# Fitting an antibody to interleukin 9

The site on Anatidae interleukin 9 considered here poses a problem of mixed chemistry. Acidic and basic side chains lie among tyrosines, prolines and cysteines, so an antibody Fv must cover nonpolar surface without stranding charges away from water. Structures and binding outcomes alike are computed, with no experiment behind them.

Target sequence: MNASMLSYILLSCVLLSVQAQKCQVNEIIRYTNHLLNESPLSCPCSETAASPCSCLPIPEPGHELACFVDGTGYMLEKNLASNSVLRRLNRSFQTQLDRNLCESLARGQKCQYNTKGNVRTFLNEILKTYQAIKKKRV

Starting Fv: VH: EVQLVQSGAEVKKPGSSVKVSCKASGGSFGRYAYSWVRQAPGQGLEWMGVIYAYDGTTNYAQKFQGRVTITADESTSTAYMELSSLRSEDTAVYYCARQWAFADDFSSWGQGTLVTVSS VL: NFMLTQPHSVSESPGKTVTISCTRSSGSIGSNHLQWYQQRPGSAPTTVIYENNKRQSGVPDRFSGSIDSSSNSASLTISGLKTEDEADYYCQSSESSPYIDVFGGGTKLTVL

Predicted structure:
Amino acid sequence: MNASMLSYILLSCVLLSVQAQKCQVNEIIRYTNHLLNESPLSCPCSETAASPCSCLPIPEPGHELACFVDGTGYMLEKNLASNSVLRRLNRSFQTQLDRNLCESLARGQKCQYNTKGNVRTFLNEILKTYQAIKKKRV
Amino acid sequence: EVQLVQSGAEVKKPGSSVKVSCKASGGSFGRYAYSWVRQAPGQGLEWMGVIYAYDGTTNYAQKFQGRVTITADESTSTAYMELSSLRSEDTAVYYCARQWAFADDFSSWGQGTLVTVSS
Amino acid sequence: NFMLTQPHSVSESPGKTVTISCTRSSGSIGSNHLQWYQQRPGSAPTTVIYENNKRQSGVPDRFSGSIDSSSNSASLTISGLKTEDEADYYCQSSESSPYIDVFGGGTKLTVL
Repeated sequence: MNASMLSYILLSCVLLSVQAQKCQVNEIIRYTNHLLNESPLSCPCSETAASPCSCLPIPEPGHELACFVDGTGYMLEKNLASNSVLRRLNRSFQTQLDRNLCESLARGQKCQYNTKGNVRTFLNEILKTYQAIKKKRV
Repeated sequence: EVQLVQSGAEVKKPGSSVKVSCKASGGSFGRYAYSWVRQAPGQGLEWMGVIYAYDGTTNYAQKFQGRVTITADESTSTAYMELSSLRSEDTAVYYCARQWAFADDFSSWGQGTLVTVSS
Repeated sequence: NFMLTQPHSVSESPGKTVTISCTRSSGSIGSNHLQWYQQRPGSAPTTVIYENNKRQSGVPDRFSGSIDSSSNSASLTISGLKTEDEADYYCQSSESSPYIDVFGGGTKLTVL
């Protein structure tokens, strides 16, 4: 392996590390797990509806950030979980969306979704999304 | 903590138009849908239409189709409702109301704008 | 294209319980979430109940909401009635195709 190839590999690793920090993956996973551990099911839409639940939007691929911004904003407004942690999550998602820091999760500004879920389902969607990003970087 | 502040009261003659503004504070204007709801004196609430700020899509109640135009200006965080061909029956308080696009409830309301239509 | 029908007025004494009904004319009451708003004279409406039975932040526990599929209706129940509860109350629901919002005709609650 020559010096030019080694430099390219090192630069690529640095760029991937910077991208991961811009997505704030470790912080998102930590805060989401915090909410999952403290929060009972507070949205009833999974239990009795003959139609899709209308609580929180479960995003289509490529629209995750928009739905995470809107969903955590809704949770803050309705006081559905810890406000201090929700505010940090919402701020992080908004920053990622506004600054285009996680392009694979933000192919548009609109939250597009096929179905809605309860609080636990929505938080699990955040967790799964960011865990998948964390695994790809290796 | 988001406030919707509407333009002041107006007195209009029949046949004219009125344009009411609704300025949102607190950022994120483009994340929401903005509806206009009116209330004639002594009457109930009547939904007129909606605009989705992030794509400009509108939908109007059939009663107002052809007379109402709802617009949004992202740069000023302001939604507008224009009602044309005014009649005395259009005398009402006009409210703007905000909702998350996926939600069914109106989470925040403006203070209302009285429009009086008299000759 | 549905209507939400409410009684024009209800009255009851302080400390008692009142129930305000909201009946949907077509389609299921459970197909979309139903909301309740309170409006005091000279003020904009404020949310009391959202998503059928959820209290908005700051709303006392004595306010509750429910839906009933068999009568195709919703109910707002106010227990331990106080004079400050005197207001107009509106139910609201929506439809998705095409998107429309519908308000009930409103109910004037008088606390005697």

Residues are numbered sequentially along each chain, not by an antibody scheme. Each trial is compared with the parent, the best design up to that point.

## The heavy-chain loops and their light-chain neighbors

Trial 1, heavy F102M in CDR-H3, is predicted to bind far worse. The parent's phenylalanine rests against target P57, D70, Y74 and Y113, while its backbone hydrogen-bonds to target K116. The methionine variant cannot be placed reliably on the target. Methionine is also hydrophobic, so the flat, rigid shape of the ring probably matters.

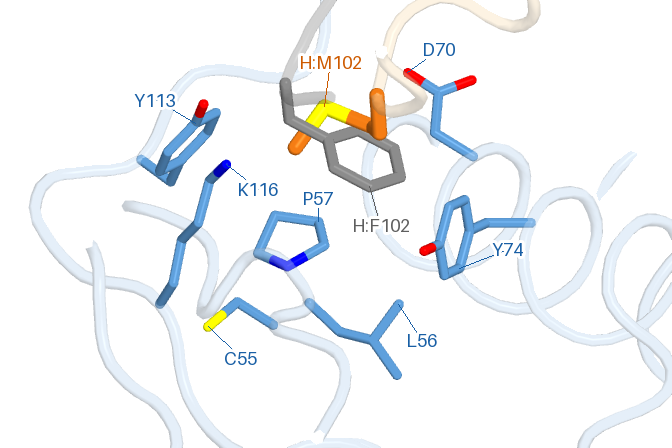
Heavy F102M near target P57, D70, Y74 and Y113, with the old side chain gray, the new one orange and target residues blue. The close-ups each come from a single predicted structure, whose polar contacts are dashed; the text counts only contacts that most of the models share.

Trial 2 combines heavy Y54T, heavy D105F and light Y50E, and predicted affinity falls sharply. In the parent, heavy Y54 lies against target K110, while target K78 pairs with heavy D105 and leans on framework residue light Y50. No dependable complex emerges. Disrupting the partners of target K78 is a plausible cause, but the mutations cannot be judged separately.

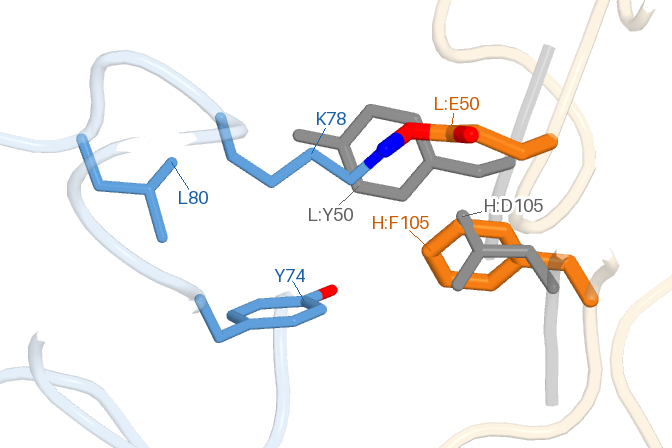
Heavy D105F and light Y50E beside target Y74, K78 and L80.

Trial 3, heavy R31F in CDR-H1, greatly underperforms in silico. Arginine forms a salt bridge with target D70 and hydrogen-bonds to the backbone of target A66 and Q109. Phenylalanine offers bulk without charge or side-chain donors, which may be why the variant has no well-defined binding mode.

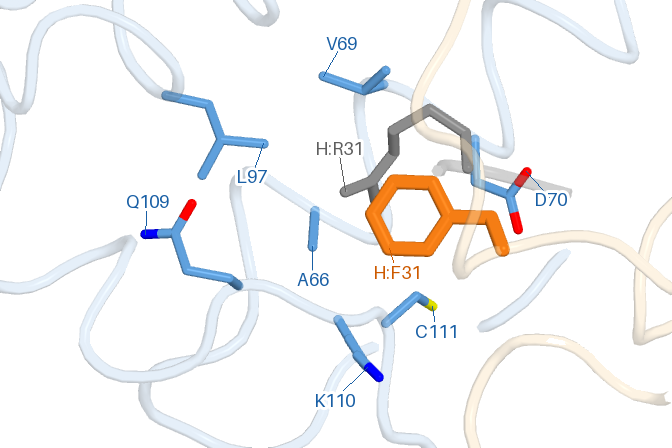
Heavy R31F among target A66, V69, D70 and Q109.

Trial 4 makes heavy D55R, F102E and D105Y, giving a far poorer predicted binder whose placement is uncertain. The parent's aspartates form salt bridges, heavy D55 with target K110 and heavy D105 with target K78. Both acids are removed, and the ring beside target D70 becomes a potentially repulsive carboxylate. Any of these changes could be responsible.

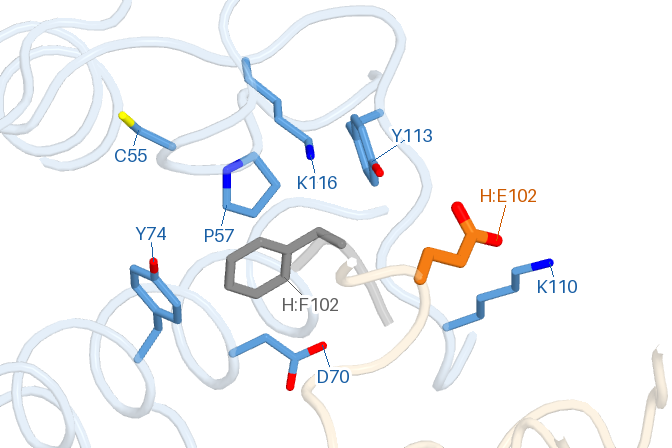
Heavy F102E, overlaid on the parent's pose, with target P57, D70, Y74 and Y113.

In trial 5, light Q56S in CDR-L2 leaves predicted affinity about the same, and the parent stays. Glutamine hydrogen-bonds to target K78, whereas the shorter serine finds no lasting partner. Elsewhere, light N52 gains a hydrogen bond to target S51. The lost bond may be worth little, or the new one may offset it.

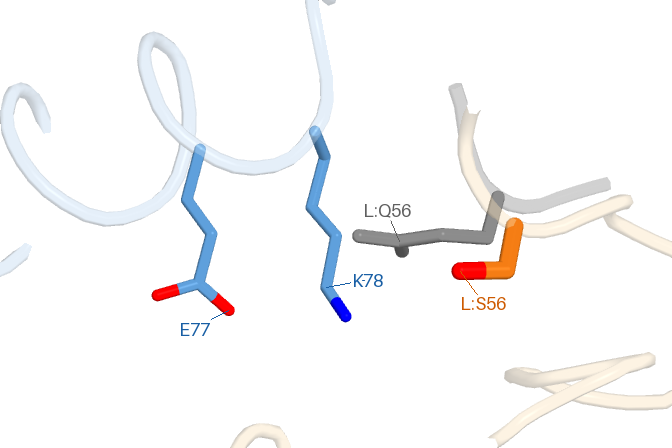
Light Q56S beside target E77 and K78.

## Around target D70 and E77

Trial 6, heavy S107R in CDR-H3, is computed to be strongly unfavorable. The small serine hydrogen-bonds to target E77, and with arginine the complex is no longer modelled reliably. A positive charge looks attractive beside glutamate, but a salt bridge also needs suitable geometry, and arginine may simply be too long.

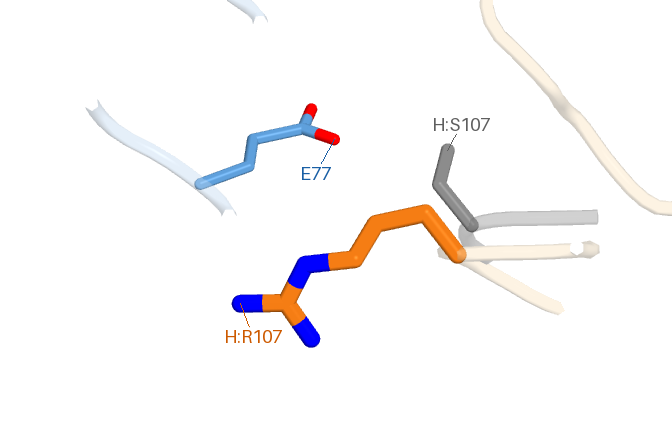
Heavy S107R beside target E77.

Trial 7, heavy R31E, is predicted to bind much worse, with no clear docking arrangement. Reversing the charge would turn attraction to target D70 into repulsion. A carboxylate also cannot replace arginine as a donor to the backbone of target A66 and Q109.

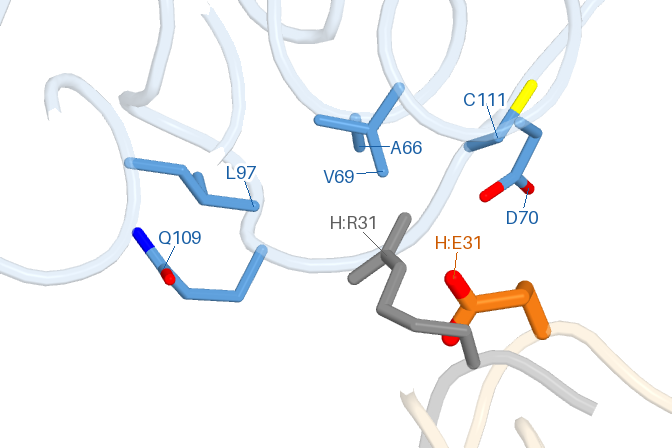
Heavy R31E near target A66, D70 and Q109.

With heavy R31L in trial 8, predicted affinity falls steeply, and the binding geometry is unresolved. Leucine brings no repulsion, yet it cannot pair with target D70 or bond to the nearby backbone. Since aromatic, acidic and aliphatic replacements all fare badly, the likely common cause is the loss of arginine's polar network.

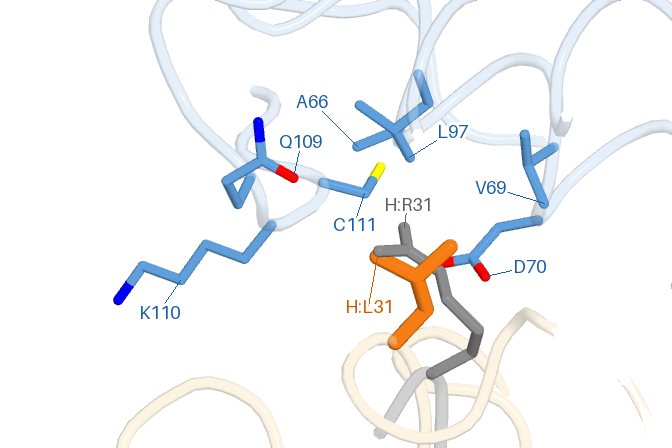
Heavy R31L among target A66, V69, D70 and Q109.

## The target loops around C55 and K110

Trial 9 combines heavy Y54E, light H33Y and light K54Q, and performs on a par with the parent in silico, so none is kept. Heavy E54 still lies against target K110 but brings a like charge near target D70. In CDR-L1, light Y33 hydrogen-bonds to the backbone of target P52 and S54, where histidine only grazes target S54 and C55. Light Q54 largely gives up lysine's packing against target C43 and P44. Gains and losses may cancel.

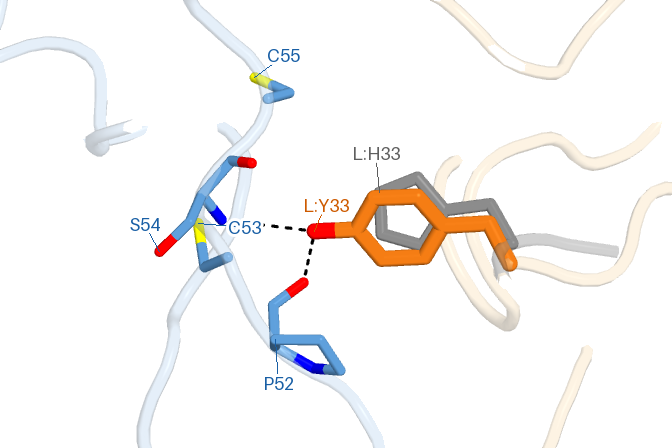
Light H33Y beside target P52, C53, S54 and C55.

Trial 10, heavy Y54I in CDR-H2, is predicted to bind better and becomes the parent. Tyrosine packs against target K110, whereas isoleucine engages target Q109 as well. Glutamine and lysine have nonpolar stems beneath their polar tips, and a compact, branched hydrocarbon probably fits that surface more closely.

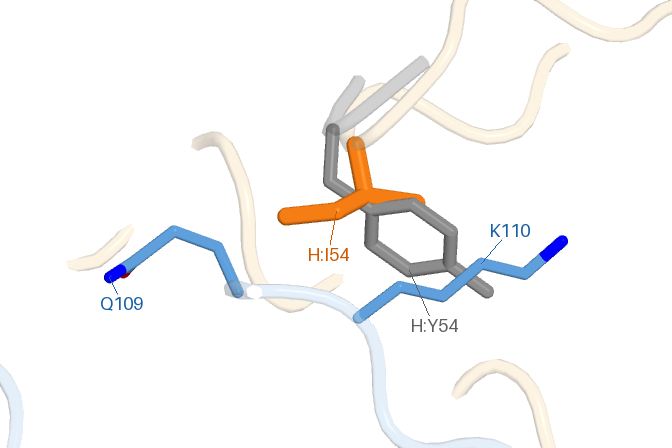
Heavy Y54I beside target Q109 and K110.

Trial 11 introduces heavy A101H in CDR-H3, and predicted affinity rises, so the mutation is carried forward. Alanine scarcely reaches target Y113. Histidine settles against target C111 and Y113 and hydrogen-bonds to target D70. Its ring seems suited to this mixed spot, filling unused space while offering the acid a polar partner.

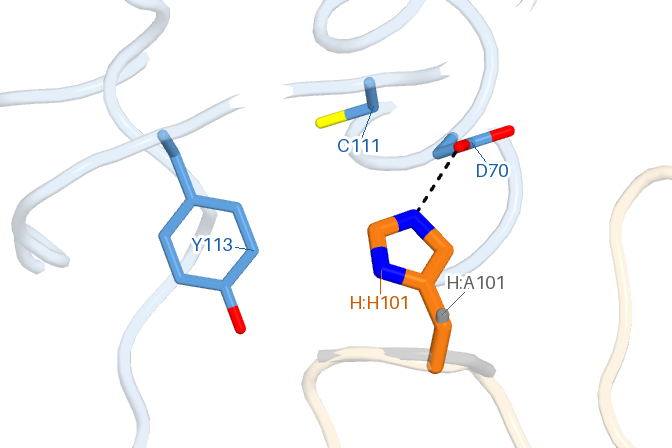
Heavy A101H among target D70, C111 and Y113.

Trial 12, heavy I54D, yields a much poorer predicted binder. Aspartate keeps contact with target K110 but loses target Q109, and new packing between heavy R31 and target V69 does not compensate. No salt bridge appears despite the neighboring lysine. Lost nonpolar coverage is a plausible explanation. Charge alone is less convincing, since glutamate here is tolerated in trial 9, albeit alongside other mutations.

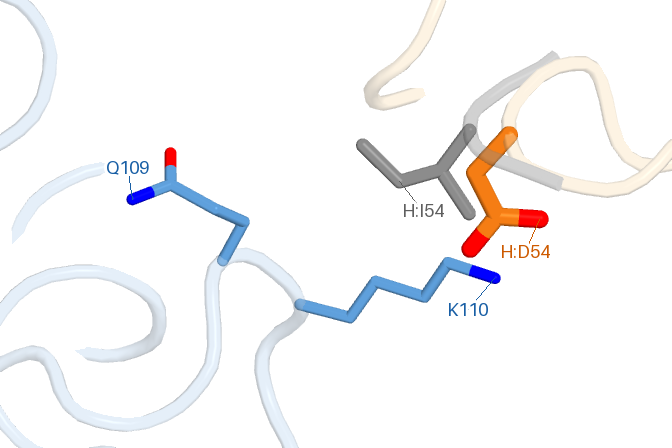
Heavy I54D beside target Q109 and K110.

## The light-chain flank and the interface rim

Trial 13 brings together heavy D105Y, light E51Y and light N52Y, and underperforms in silico by a wide margin. Heavy Y105 touches and hydrogen-bonds to target K78, but the salt bridge is gone. Light E51 bonds to target Y74 and the backbone of target S54, whereas its replacement merely brushes target Y74. Light Y52 exchanges a hydrogen bond to target S51 for packing against target A50 and P52.

The Fv also shifts. Heavy R31 gains contacts with target D70 and Q94, and heavy I54 with target C111, but both lose their hold on target Q109, and heavy D55 loses its salt bridge to target K110. Changes on one flank can thus disturb the other, though no single mutation can be blamed.

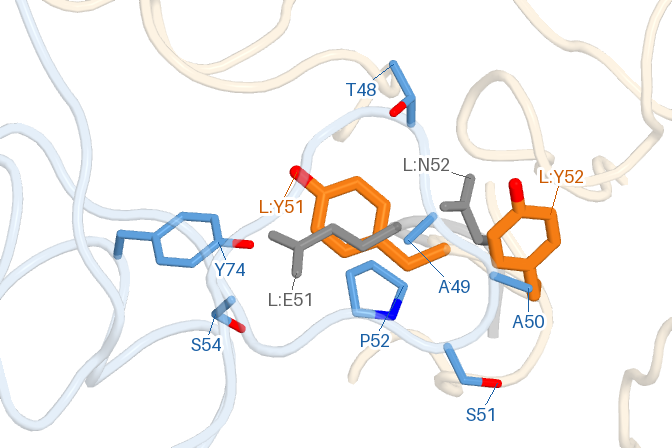
Light E51Y and N52Y near target A50, S51, P52, S54 and Y74.

Trial 14, light S57L in CDR-L2, is computed to be roughly neutral and is not retained. Both side chains only skim target N79, so the extra hydrocarbon apparently finds little to cover. Light K54 picks up contact with target P52, without evident benefit.

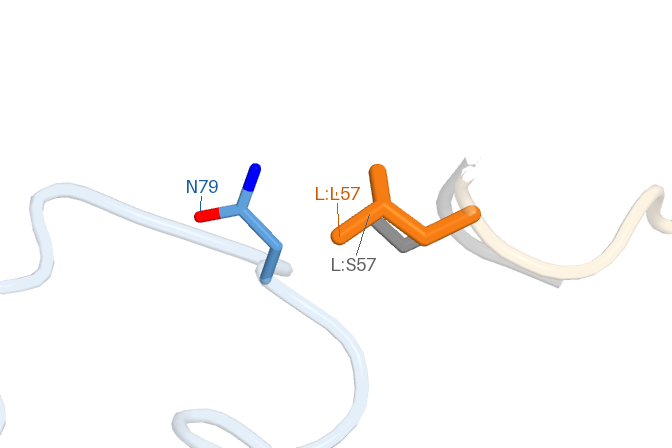
Light S57L beside target N79.

Trial 15, with heavy G30S, heavy D104P and light K54L, outperforms the parent in silico, and all three mutations are kept. Light K54 only grazes target C43 in this parent, while leucine rests against target P44 and C45, a nonpolar patch that suits it. Heavy F102 loses contact with target L56. Neither mutated heavy position makes a persistent target contact before or after, although replacing glycine and introducing proline could restrain their loops. The leucine offers the most visible explanation, but its contribution is not isolated.

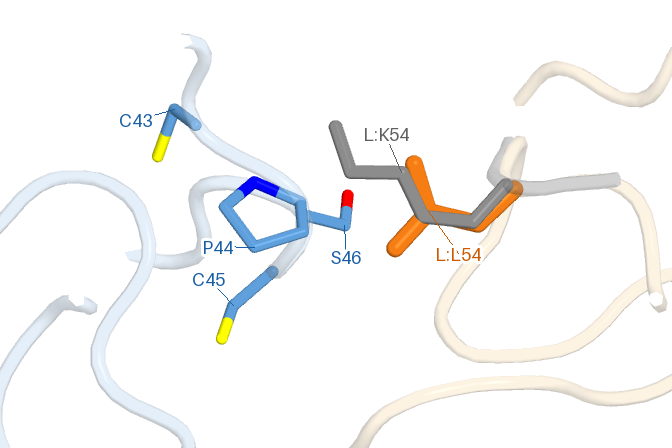
Light K54L alongside target C43, P44, C45 and S46.

In trial 16, light D101S in CDR-L3 leaves predicted affinity essentially unchanged, and the parent stands. Neither aspartate nor serine engages the target consistently, which fits the lack of effect.

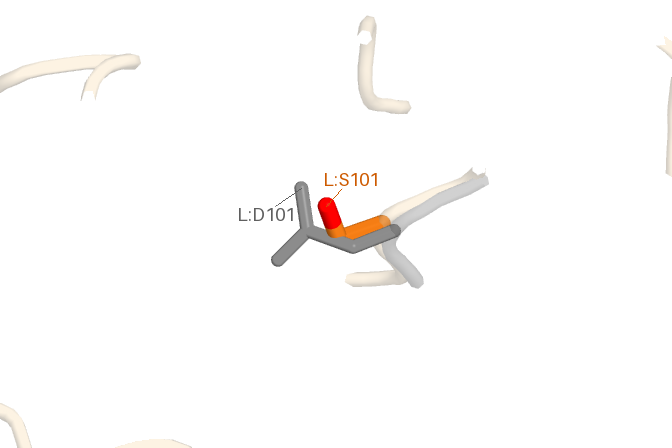
Light D101S, with no target residue close enough to draw.

## The whole interface

The best design comes from trial 15 and carries heavy G30S, Y54I, A101H and D104P, plus light K54L. It is predicted to bind far better than the starting Fv, and its interface is modelled with confidence.

Final Fv: VH: EVQLVQSGAEVKKPGSSVKVSCKASGGSFSRYAYSWVRQAPGQGLEWMGVIYAIDGTTNYAQKFQGRVTITADESTSTAYMELSSLRSEDTAVYYCARQWHFAPDFSSWGQGTLVTVSS VL: NFMLTQPHSVSESPGKTVTISCTRSSGSIGSNHLQWYQQRPGSAPTTVIYENNLRQSGVPDRFSGSIDSSSNSASLTISGLKTEDEADYYCQSSESSPYIDVFGGGTKLTVL

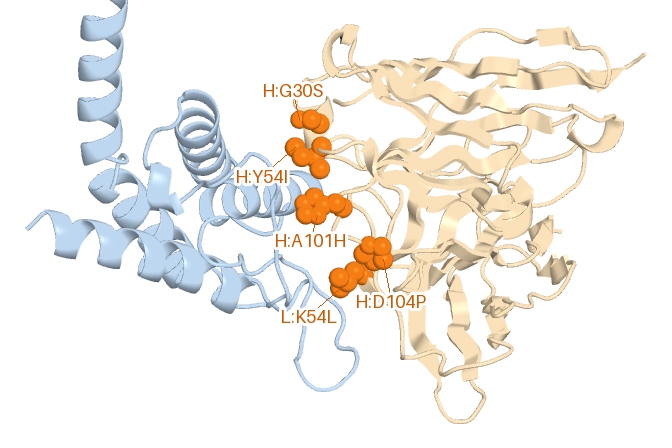
The final complex, with the target pale blue, the binder pale orange and side chains that differ from the start as orange spheres.

The predictions favor an aromatic center in CDR-H3. Heavy W100 and F102 cover the surface around target D70 and Y74, and heavy H101 adds a ring that both packs and hydrogen-bonds. Around them, the favored designs match the target's charges: heavy R31 with target D70, heavy R98 with target E77, heavy D55 with target K110, and heavy D105 with target K78. Single mutations support heavy R31, H101 and F102. The aspartates change only in combinations, and heavy W100 and R98 are judged by contacts alone.

Toward the edges, the predictions favor a branched hydrophobic residue at heavy 54, a small hydrogen-bonding one at heavy 107 and, more tentatively, leucine at light 54 with glutamate retained at light 51. They argue against stripping heavy 31 of its positive charge and donors, replacing the ring at heavy 102 with a flexible chain, or assuming that an opposite charge nearby is enough to justify arginine at heavy 107 or aspartate at heavy 54.